The target was the single-stranded DNA-binding protein of the bacterium Sphingobium quisquiliarum, from a family that coats exposed DNA strands during replication and repair. Its site combined loops and a short helix in the folded body with the acidic C-terminal tail.

Target sequence: MSKSINRVQLLGNIGREPEIKTTNGGIRVATLSVATSESWKDKQSGDWHERTEWHRVVVWSPVLVKRIEEQVTTGTPVIVEGKLETRMWEHDGQKKYVTEIVVRPYVGDLIVLNRRSIEPKADTAPEDFTPAPSAADYFQGAAVPVNELEDEIPF

Starting binder, a helical minibinder of 91 residues: SEERRRRALRKLKRLFERLEELFEEYYEEAEDNPRLQRFFRRTFNDAKQKFEDFLKQENPTLKEIKELYEYLRLVAITFKMAMAEYKEERQ

In silico complex, binder last:
């Protein structure tokens, strides 16, 4: 039995167009950039400040990937539930790490909200001199066939 | 193409029936995992609602039938992926 809790919940806005790629096994994976923002008022100046945190979200649920493809664009408001996973790759002999919020079929969820879009400011995004490779490149599984549910006669 | 449309509708209805059977099987198999059971139930209920709403439409086009069919296929794949992950966790 696990003695840990690894759950993340976000309410935020999509920061750039979703990236959708297909694994070698035929499973489609969506990568999202989700922005969450806070604001506060500086007590001495009276000015409002805003801080934006950026989160890398990887979605492996075929149903959710389809929904993302149809309904999600830059600025779209979403609720994300998933868990943190860190992966490593090498570049020029150096180990690189990225921590992602992973949404799997029953472990997480993505809810597209019916509210106004708010496009996060791109200049607040963290820069990475070596962007992380797509999560699709690291998945080794194959799509589970559903042939037994279908007849073979085409449309 | 009225014949093709009617056949596509029959294929759609048959796929939904098989999906319902898969849901019932997996829901029972996941009896010791309430989170997985809730996932199956929520996901199936959404698919069922879409299917029932679709059946209320008058004269759906072949394109619309194929689109819902593909959605139901993705639900089935999603169910199988979730069950596979559940079985791996139990090892």
């Amino acid at each position: 039995m696990s003695k840990s809790i690894n759950r993340v919940q976000l309410l935020g806005n999509i920061g750039r167009e979703p990236e959708i790629k297909t694994t070698n096994g035929g499973i489609r994976v969506a990568t999202l950039s989700v922005a969450t923002s806070e604001s506060w008022k500086d007590k001495q100046s009276g000015d409002w400040h805003e801080r934006t945190e950026w989160h890398r979200v990887v979605v492996w649920s075929p149903v959710l990937v389809k929904r993302i493809e149809e309904q999600v664009t830059t600025g779209t408001p979403v609720i994300v539930e998933g868990k943190l996973e860190t992966r490593m790759w090498e570049h020029d002999g150096q180990k690189k790490y990225v921590t992602e919020i992973v949404v799997r079929p029953y472990v997480g969820d993505l809810i597209v909200l019916n509210r106004r879009s708010i496009e996060p400011k791109a200049d607040t995004a963290p820069e990475d001199f070596t962007p992380a490779p797509s999560a699709a490149d690291y998945f080794q599984g194959a799509a589970v066939p559903v042939n037994e549910l279908e007849d073979e006669i085409p449309f | 193409s009225e014949e093709r449309r009617r056949r596509a509708l029959r294929k759609l209805k048959r796929l939904f029936e098989r999906l319902e059977e898969l849901f019932e099987e997996y829901y029972e198999e996941a009896e010791d995992n309430p989170r997985l059971q809730r996932f199956f139930r929520r996901t199936f209920n959404d698919a069922k609602q879409k299917f029932e709403d679709f059946l209320k439409q008058e004269n759906p086009t072949l394109k619309e039938i194929k689109e819902l069919y593909e959605y139901l296929r993705l639900v089935a794949i999603t169910f199988k992926m979730a069950m596979a992950e559940y079985k791996e966790e139990r090892q």

All structures and binding effects described here were computed from models, not measured.

## Mutant 1: M81V

Met81, in the binder's third helix, lay against the target's Ile27, Pro62 and Pro105. Computed binding went down with M81V. Valine kept both prolines and met the target's Val144, but lost Ile27. A short, branched side chain probably filled this nonpolar space less well than flexible methionine. The starting binder remained the working design.

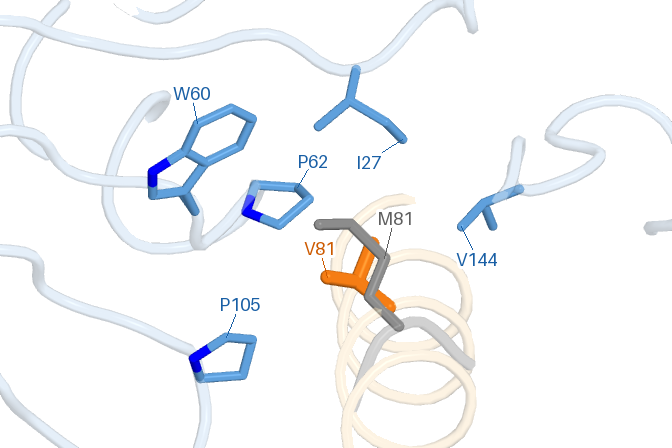
M81V, with the old side chain gray, the new one orange, and target Ile27, Trp60, Pro62, Pro105 and Val144 blue. Throughout, dashed lines are the polar contacts of just the one model drawn; only those that persist from model to model count as bonds in the text.

## Mutant 2: T78D

Binder Thr78, also in helix 3, touched the target's Pro62 and Pro105 and hydrogen-bonded to the backbone of its Val63. T78D was expected to enhance affinity and entered the working design. Aspartate hydrogen-bonded to target Ser61 while resting against Val63 and Pro105. A small carboxylate suits the start of a helix, where hydroxyl and backbone donors often need partners, which may explain the gain.

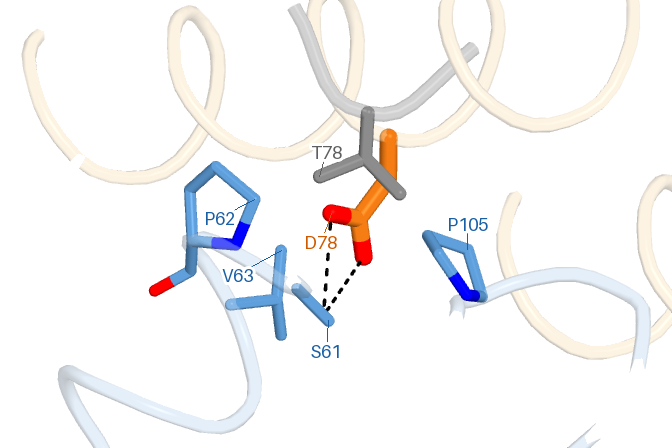
T78D beside target Ser61, Pro62, Val63 and Pro105.

## Mutant 3: R4K/L36F/F39H

Binder Arg4, in helix 1, had no lasting contact. In helix 2, Leu36 touched the target's Tyr106, and Phe39 its Pro105 and Tyr106. The predicted effect of the three replacements was strongly negative, and they were dropped. The model could no longer place the binder reliably. Disturbed packing around target Tyr106 was a plausible cause, though this mutant could not separate the replacements.

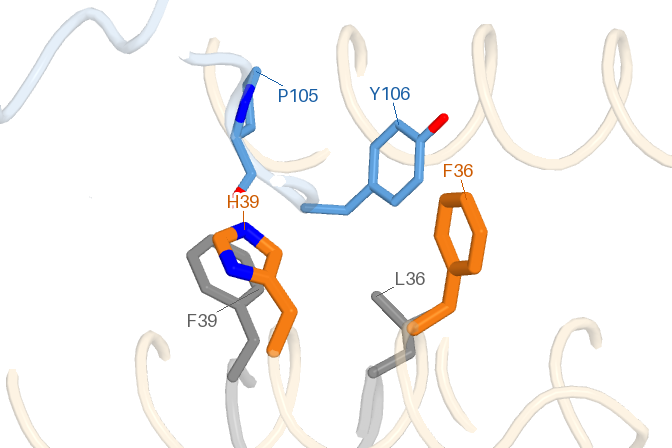
F39H and L36F with target Pro105 and Tyr106.

## Mutant 4: V75T

Val75, in binder helix 3, only grazed the target's Val63. V75T was inferior by the score, so valine stayed. Threonine made the same marginal contact, leaving the result unexplained by contacts. A hydroxyl beside a nonpolar neighbor may have been unfavorable.

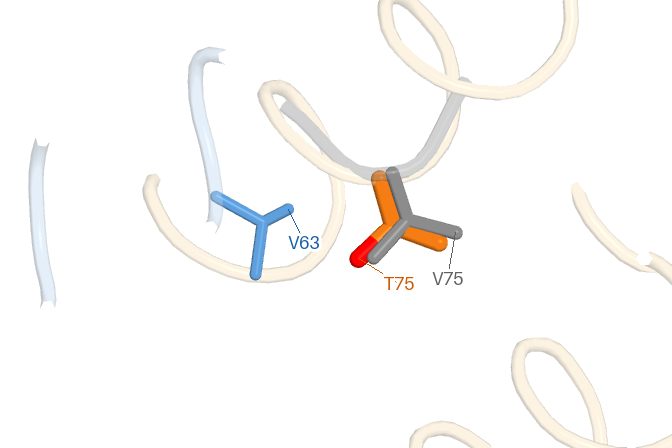
V75T next to target Val63.

## Mutant 5: L36F

This mutant changed only binder Leu36, which leaned on the target's Tyr106. The modelled interaction got much weaker, and leucine was retained. Phenylalanine still touched Tyr106, but binder Asn33 lost its hydrogen bond to that residue, and binder Met81 lost the target's Trp60 and Pro105. The larger ring probably crowded its neighbors out of position. It could also account for much of the decline in mutant 3.

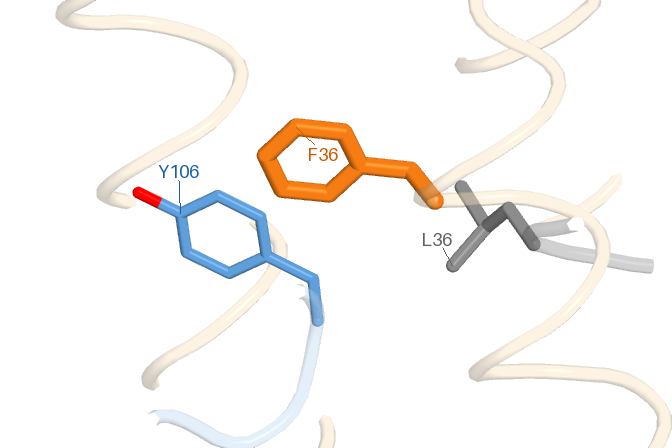
L36F with target Tyr106.

## Mutant 6: N33H

Asn33, in the loop before binder helix 2, hydrogen-bonded to the target's Tyr106. N33H was expected to reduce affinity and was set aside. Histidine touched the tyrosine without making that bond, and binder Arg35 and Glu85 no longer packed against it. The compact amide apparently fitted this crowded spot better than a ring.

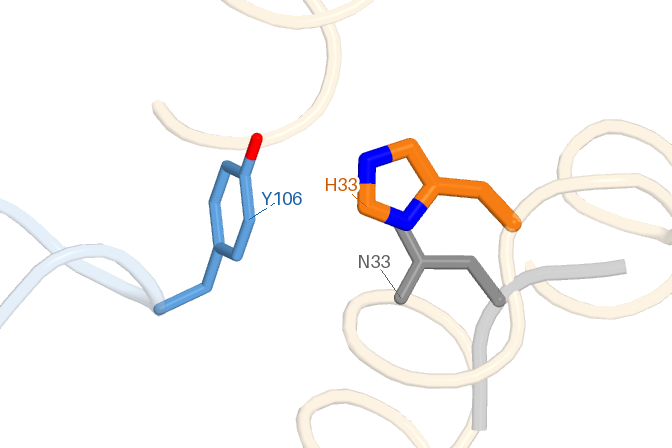
N33H with target Tyr106.

## Mutant 7: Y69L

Tyr69, in binder helix 3, rested on the target's terminal Phe155. Y69L left computed binding about level, and the working design stood. Leucine touched Phe155 too, suggesting that this contact did not require an aromatic ring.

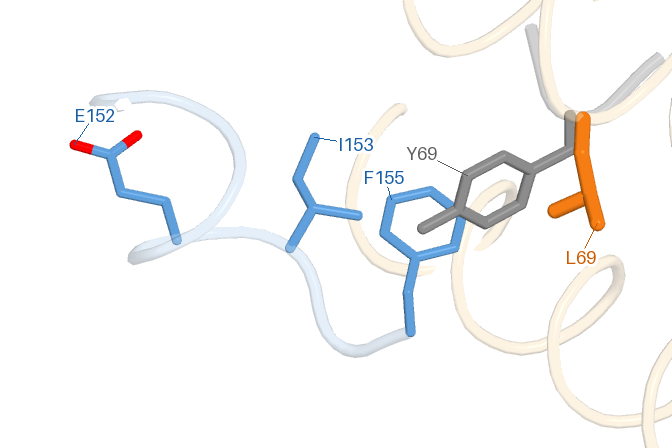
Y69L near target Glu152, Ile153 and Phe155.

## Mutant 8: E85I

Glu85, late in binder helix 3, formed salt bridges with the target's Lys83 and Arg104 and touched its Tyr106 and Val107. With E85I, computed binding went up, and the replacement joined T78D in the working design.

Isoleucine gave up the salt bridges but packed against Arg104, Tyr106 and Val107. Exposed ion pairs often contribute little because water competes for them, so covering this surface with a nonpolar group may have been worth more. The target's tail also gained contacts: salt bridges from binder Lys11 and Arg14 to Asp151, and a hydrogen bond from Lys11 to the Ile153 backbone.

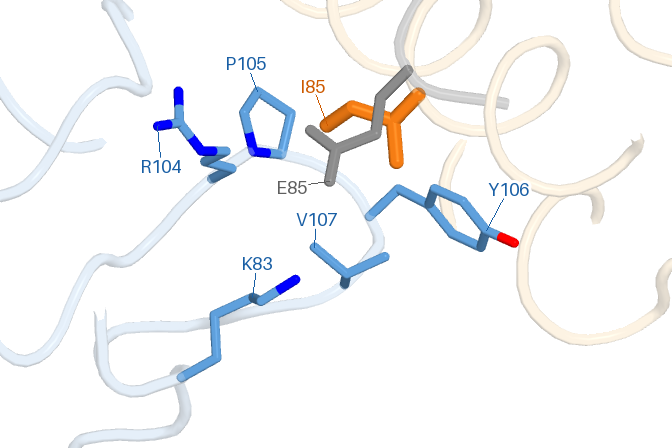
E85I among target Lys83, Arg104, Pro105, Tyr106 and Val107.

## Mutant 9: R14L

Arg14, in binder helix 1, paired with the target's Asp151. The predicted effect of R14L was neutral, and arginine stayed. Leucine hardly reached the aspartate, so this salt bridge seemed dispensable on its own.

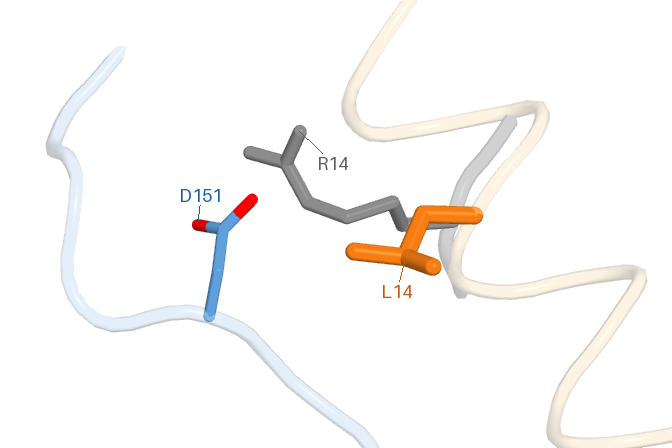
R14L beside target Asp151.

## Mutant 10: K66V/D78F/K80R

All three positions lay in binder helix 3. Lys66 touched the target's Phe155. Asp78 hydrogen-bonded to target Ser61 and met Val63 and Pro105, while Lys80 ran along target Val144, Pro145 and Val146 and paired with Glu148. Computed binding fell sharply, and the mutant was discarded.

The binder took a different pose, with Phe78 against the target's Gln9, Leu10, Leu11 and Ile79, and no stable partner for binder Val66 or Arg80. A bulky ring may not have fitted the polar spot at Ser61, but no replacement was tested alone.

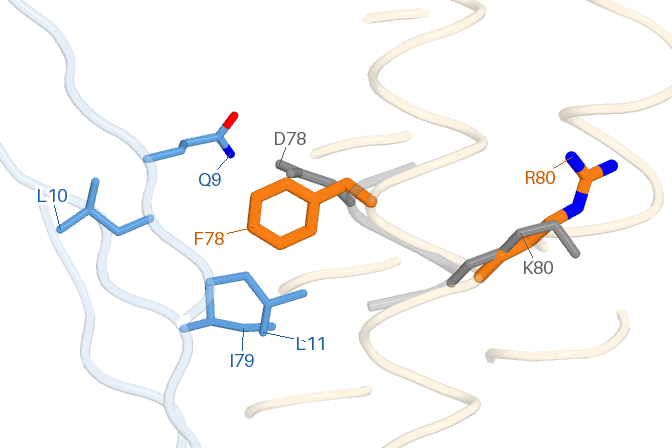
D78F and K80R with target Gln9, Leu10, Leu11 and Ile79, the old binder laid onto the new pose.

## Mutant 11: K11M/R14Y/I85L

Binder Lys11 and Arg14 both paired with the target's Asp151, and Lys11 also engaged the tail's Ile153 backbone and Phe155. Binder Ile85 covered target Arg104, Tyr106 and Val107. The modelled interaction got weaker, so none of these replacements was kept.

Met11 touched only target Pro154, Tyr14 brushed target Glu152, and Leu85 retained only target Arg104. Removing both positive charges near the acidic tail could have hurt, as could uncovering Tyr106. Their shares were unresolved.

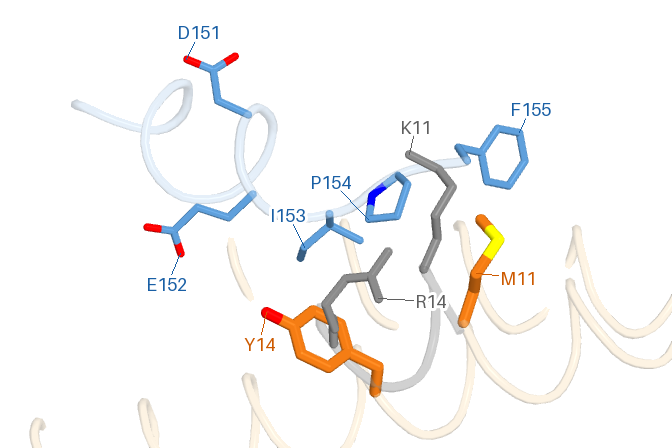
K11M and R14Y along target Asp151, Glu152, Ile153, Pro154 and Phe155.

## Mutant 12: R73K

Arg73, in binder helix 3, touched the target's Val146 and formed a salt bridge with its Glu150. R73K was about equal by the score and was not adopted. Lysine reproduced both interactions, as suited another long, positive side chain.

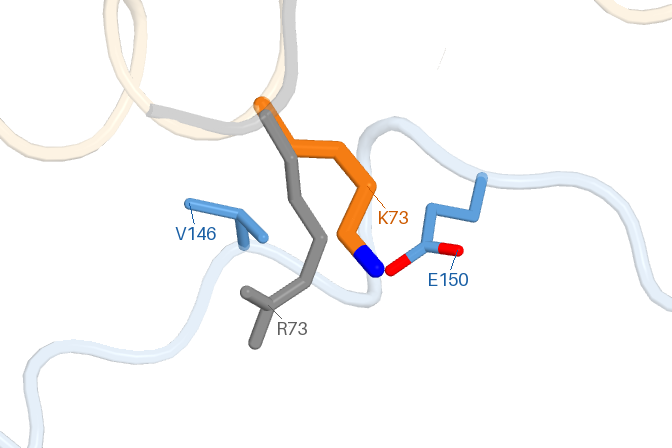
R73K with target Val146 and Glu150.

## Mutant 13: Y69H/L74A/I77M

In binder helix 3, Tyr69 hydrogen-bonded to the target's Glu150 and touched its Phe155. Leu74 lay on target Pro62 and Lys66, and Ile77 on target Pro62, Val144 and Val146. The predicted effect was positive, and all three replacements entered the working design.

His69 still touched Glu150 and Phe155, without the hydrogen bond. Ala74 met Pro62 and Val63, and Met77 kept the isoleucine's partners. Binder Val75 now packed on target Val63, and binder Asp78 gained a hydrogen bond to that residue's backbone. The smaller alanine may have let the helices settle closer, but the gain could be credited only to the set.

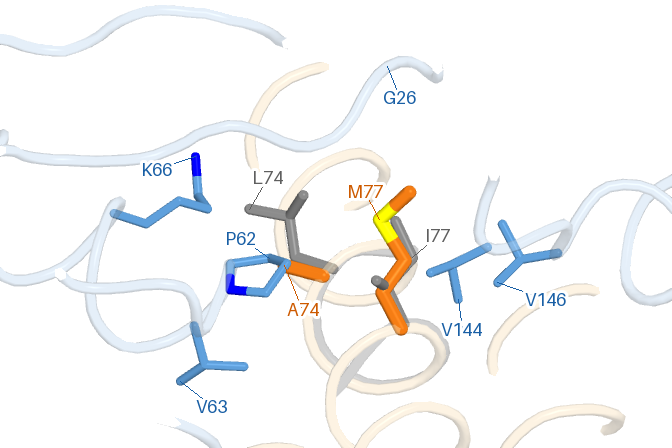
I77M and L74A among target Gly26, Pro62, Val63, Lys66, Val144 and Val146.

## Mutant 14: E89W

Glu89, near the end of binder helix 3, touched and hydrogen-bonded to the target's Tyr106. E89W lowered computed binding, so glutamate stayed. Tryptophan found no lasting partner, the pose shifted, and tail contacts to target Leu149, Asp151 and Phe155 were lost. Glutamate's hydrogen bond had probably helped position the binder.

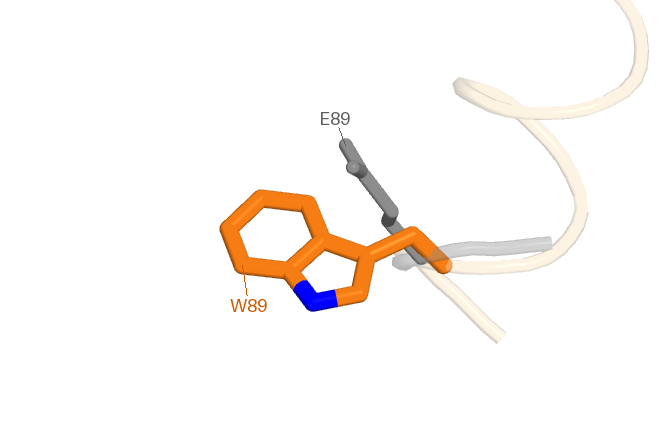
E89W, with the old binder laid onto the new pose and no target residue close enough to draw.

## Mutant 15: R73K

R73K was applied to the updated working design, where binder Arg73 still touched target Val146 and paired with Glu150. The modelled interaction was about as strong as before, and arginine was retained. This time lysine made no consistent contact, suggesting that the salt bridge contributed little.

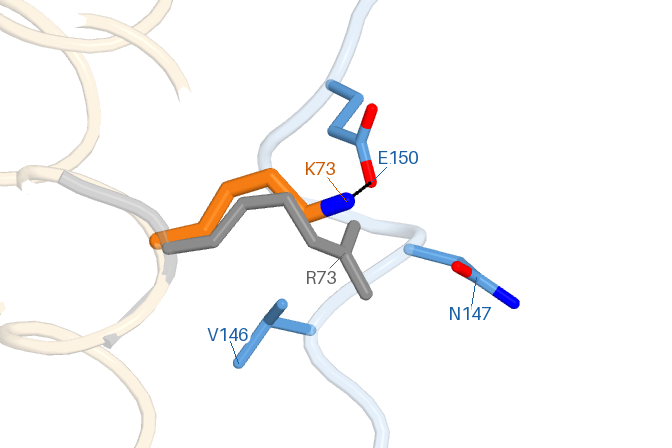
R73K near target Val146, Asn147 and Glu150.

## Mutant 16: M77Y

Binder Met77 sat against the target's Pro62, Val144 and Val146. M77Y was expected to leave affinity essentially unchanged, and methionine stayed. Tyrosine kept Pro62 and Val144 and exchanged Val146 for target Ile27 and Leu149, while some tail contacts elsewhere disappeared. There was apparently room for a ring, with gains and losses roughly balancing.

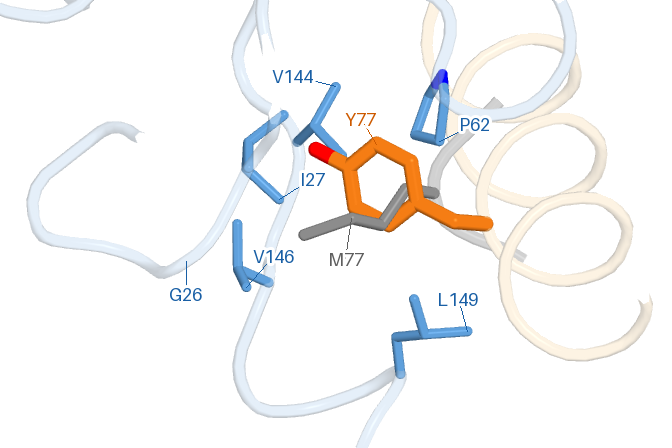
M77Y among target Gly26, Ile27, Pro62, Val144, Val146 and Leu149.

## What the predictions favored

The best design overall was mutant 13, carrying Y69H/L74A/I77M/T78D/E85I. It was far superior to the start by the score, and its interface was predicted with confidence.

Final sequence: SEERRRRALRKLKRLFERLEELFEEYYEEAEDNPRLQRFFRRTFNDAKQKFEDFLKQENPTLKEIKELHEYLRAVAMDFKMAMAIYKEERQ

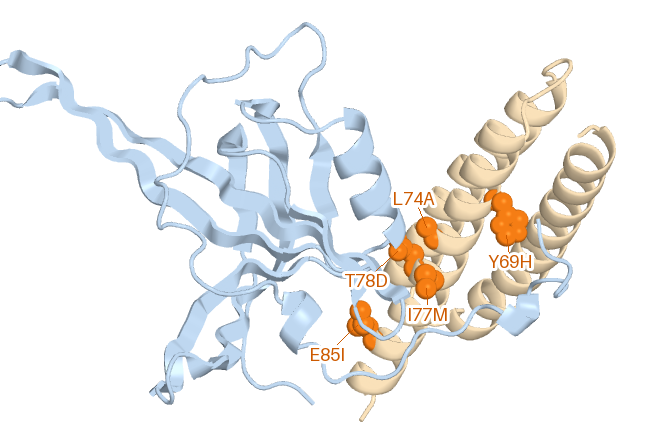
The final complex, with the target pale blue, the binder pale orange, and side chains that differ from the start as orange spheres.

The predictions favored a close fit around the target's Pro105 and Tyr106, supplied by binder Leu36, Phe39 and Ile85, with hydrogen bonds from Asn33 and Glu89. New rings at binder positions 33, 36 and 89 were changes to avoid, above all at 36. At position 85, a nonpolar side chain was preferred to a salt-bridging one.

Around the target's Ser61, Pro62 and Val63, the models favored a small hydrogen-bond acceptor, aspartate, at binder position 78, methionine over valine at 81, and valine over threonine at 75. Binder Ala74 and Met77 were supported only together with His69, and position 77 also tolerated tyrosine.

The target's tail was more permissive: binder positions 14, 69 and 73 each accepted a single replacement with little predicted effect. Binder Lys11 and Lys80 were changed only within unfavorable combinations, so the cautious reading was to keep these long, positive side chains beside the tail while building the closest fit around target Pro62 and Tyr106.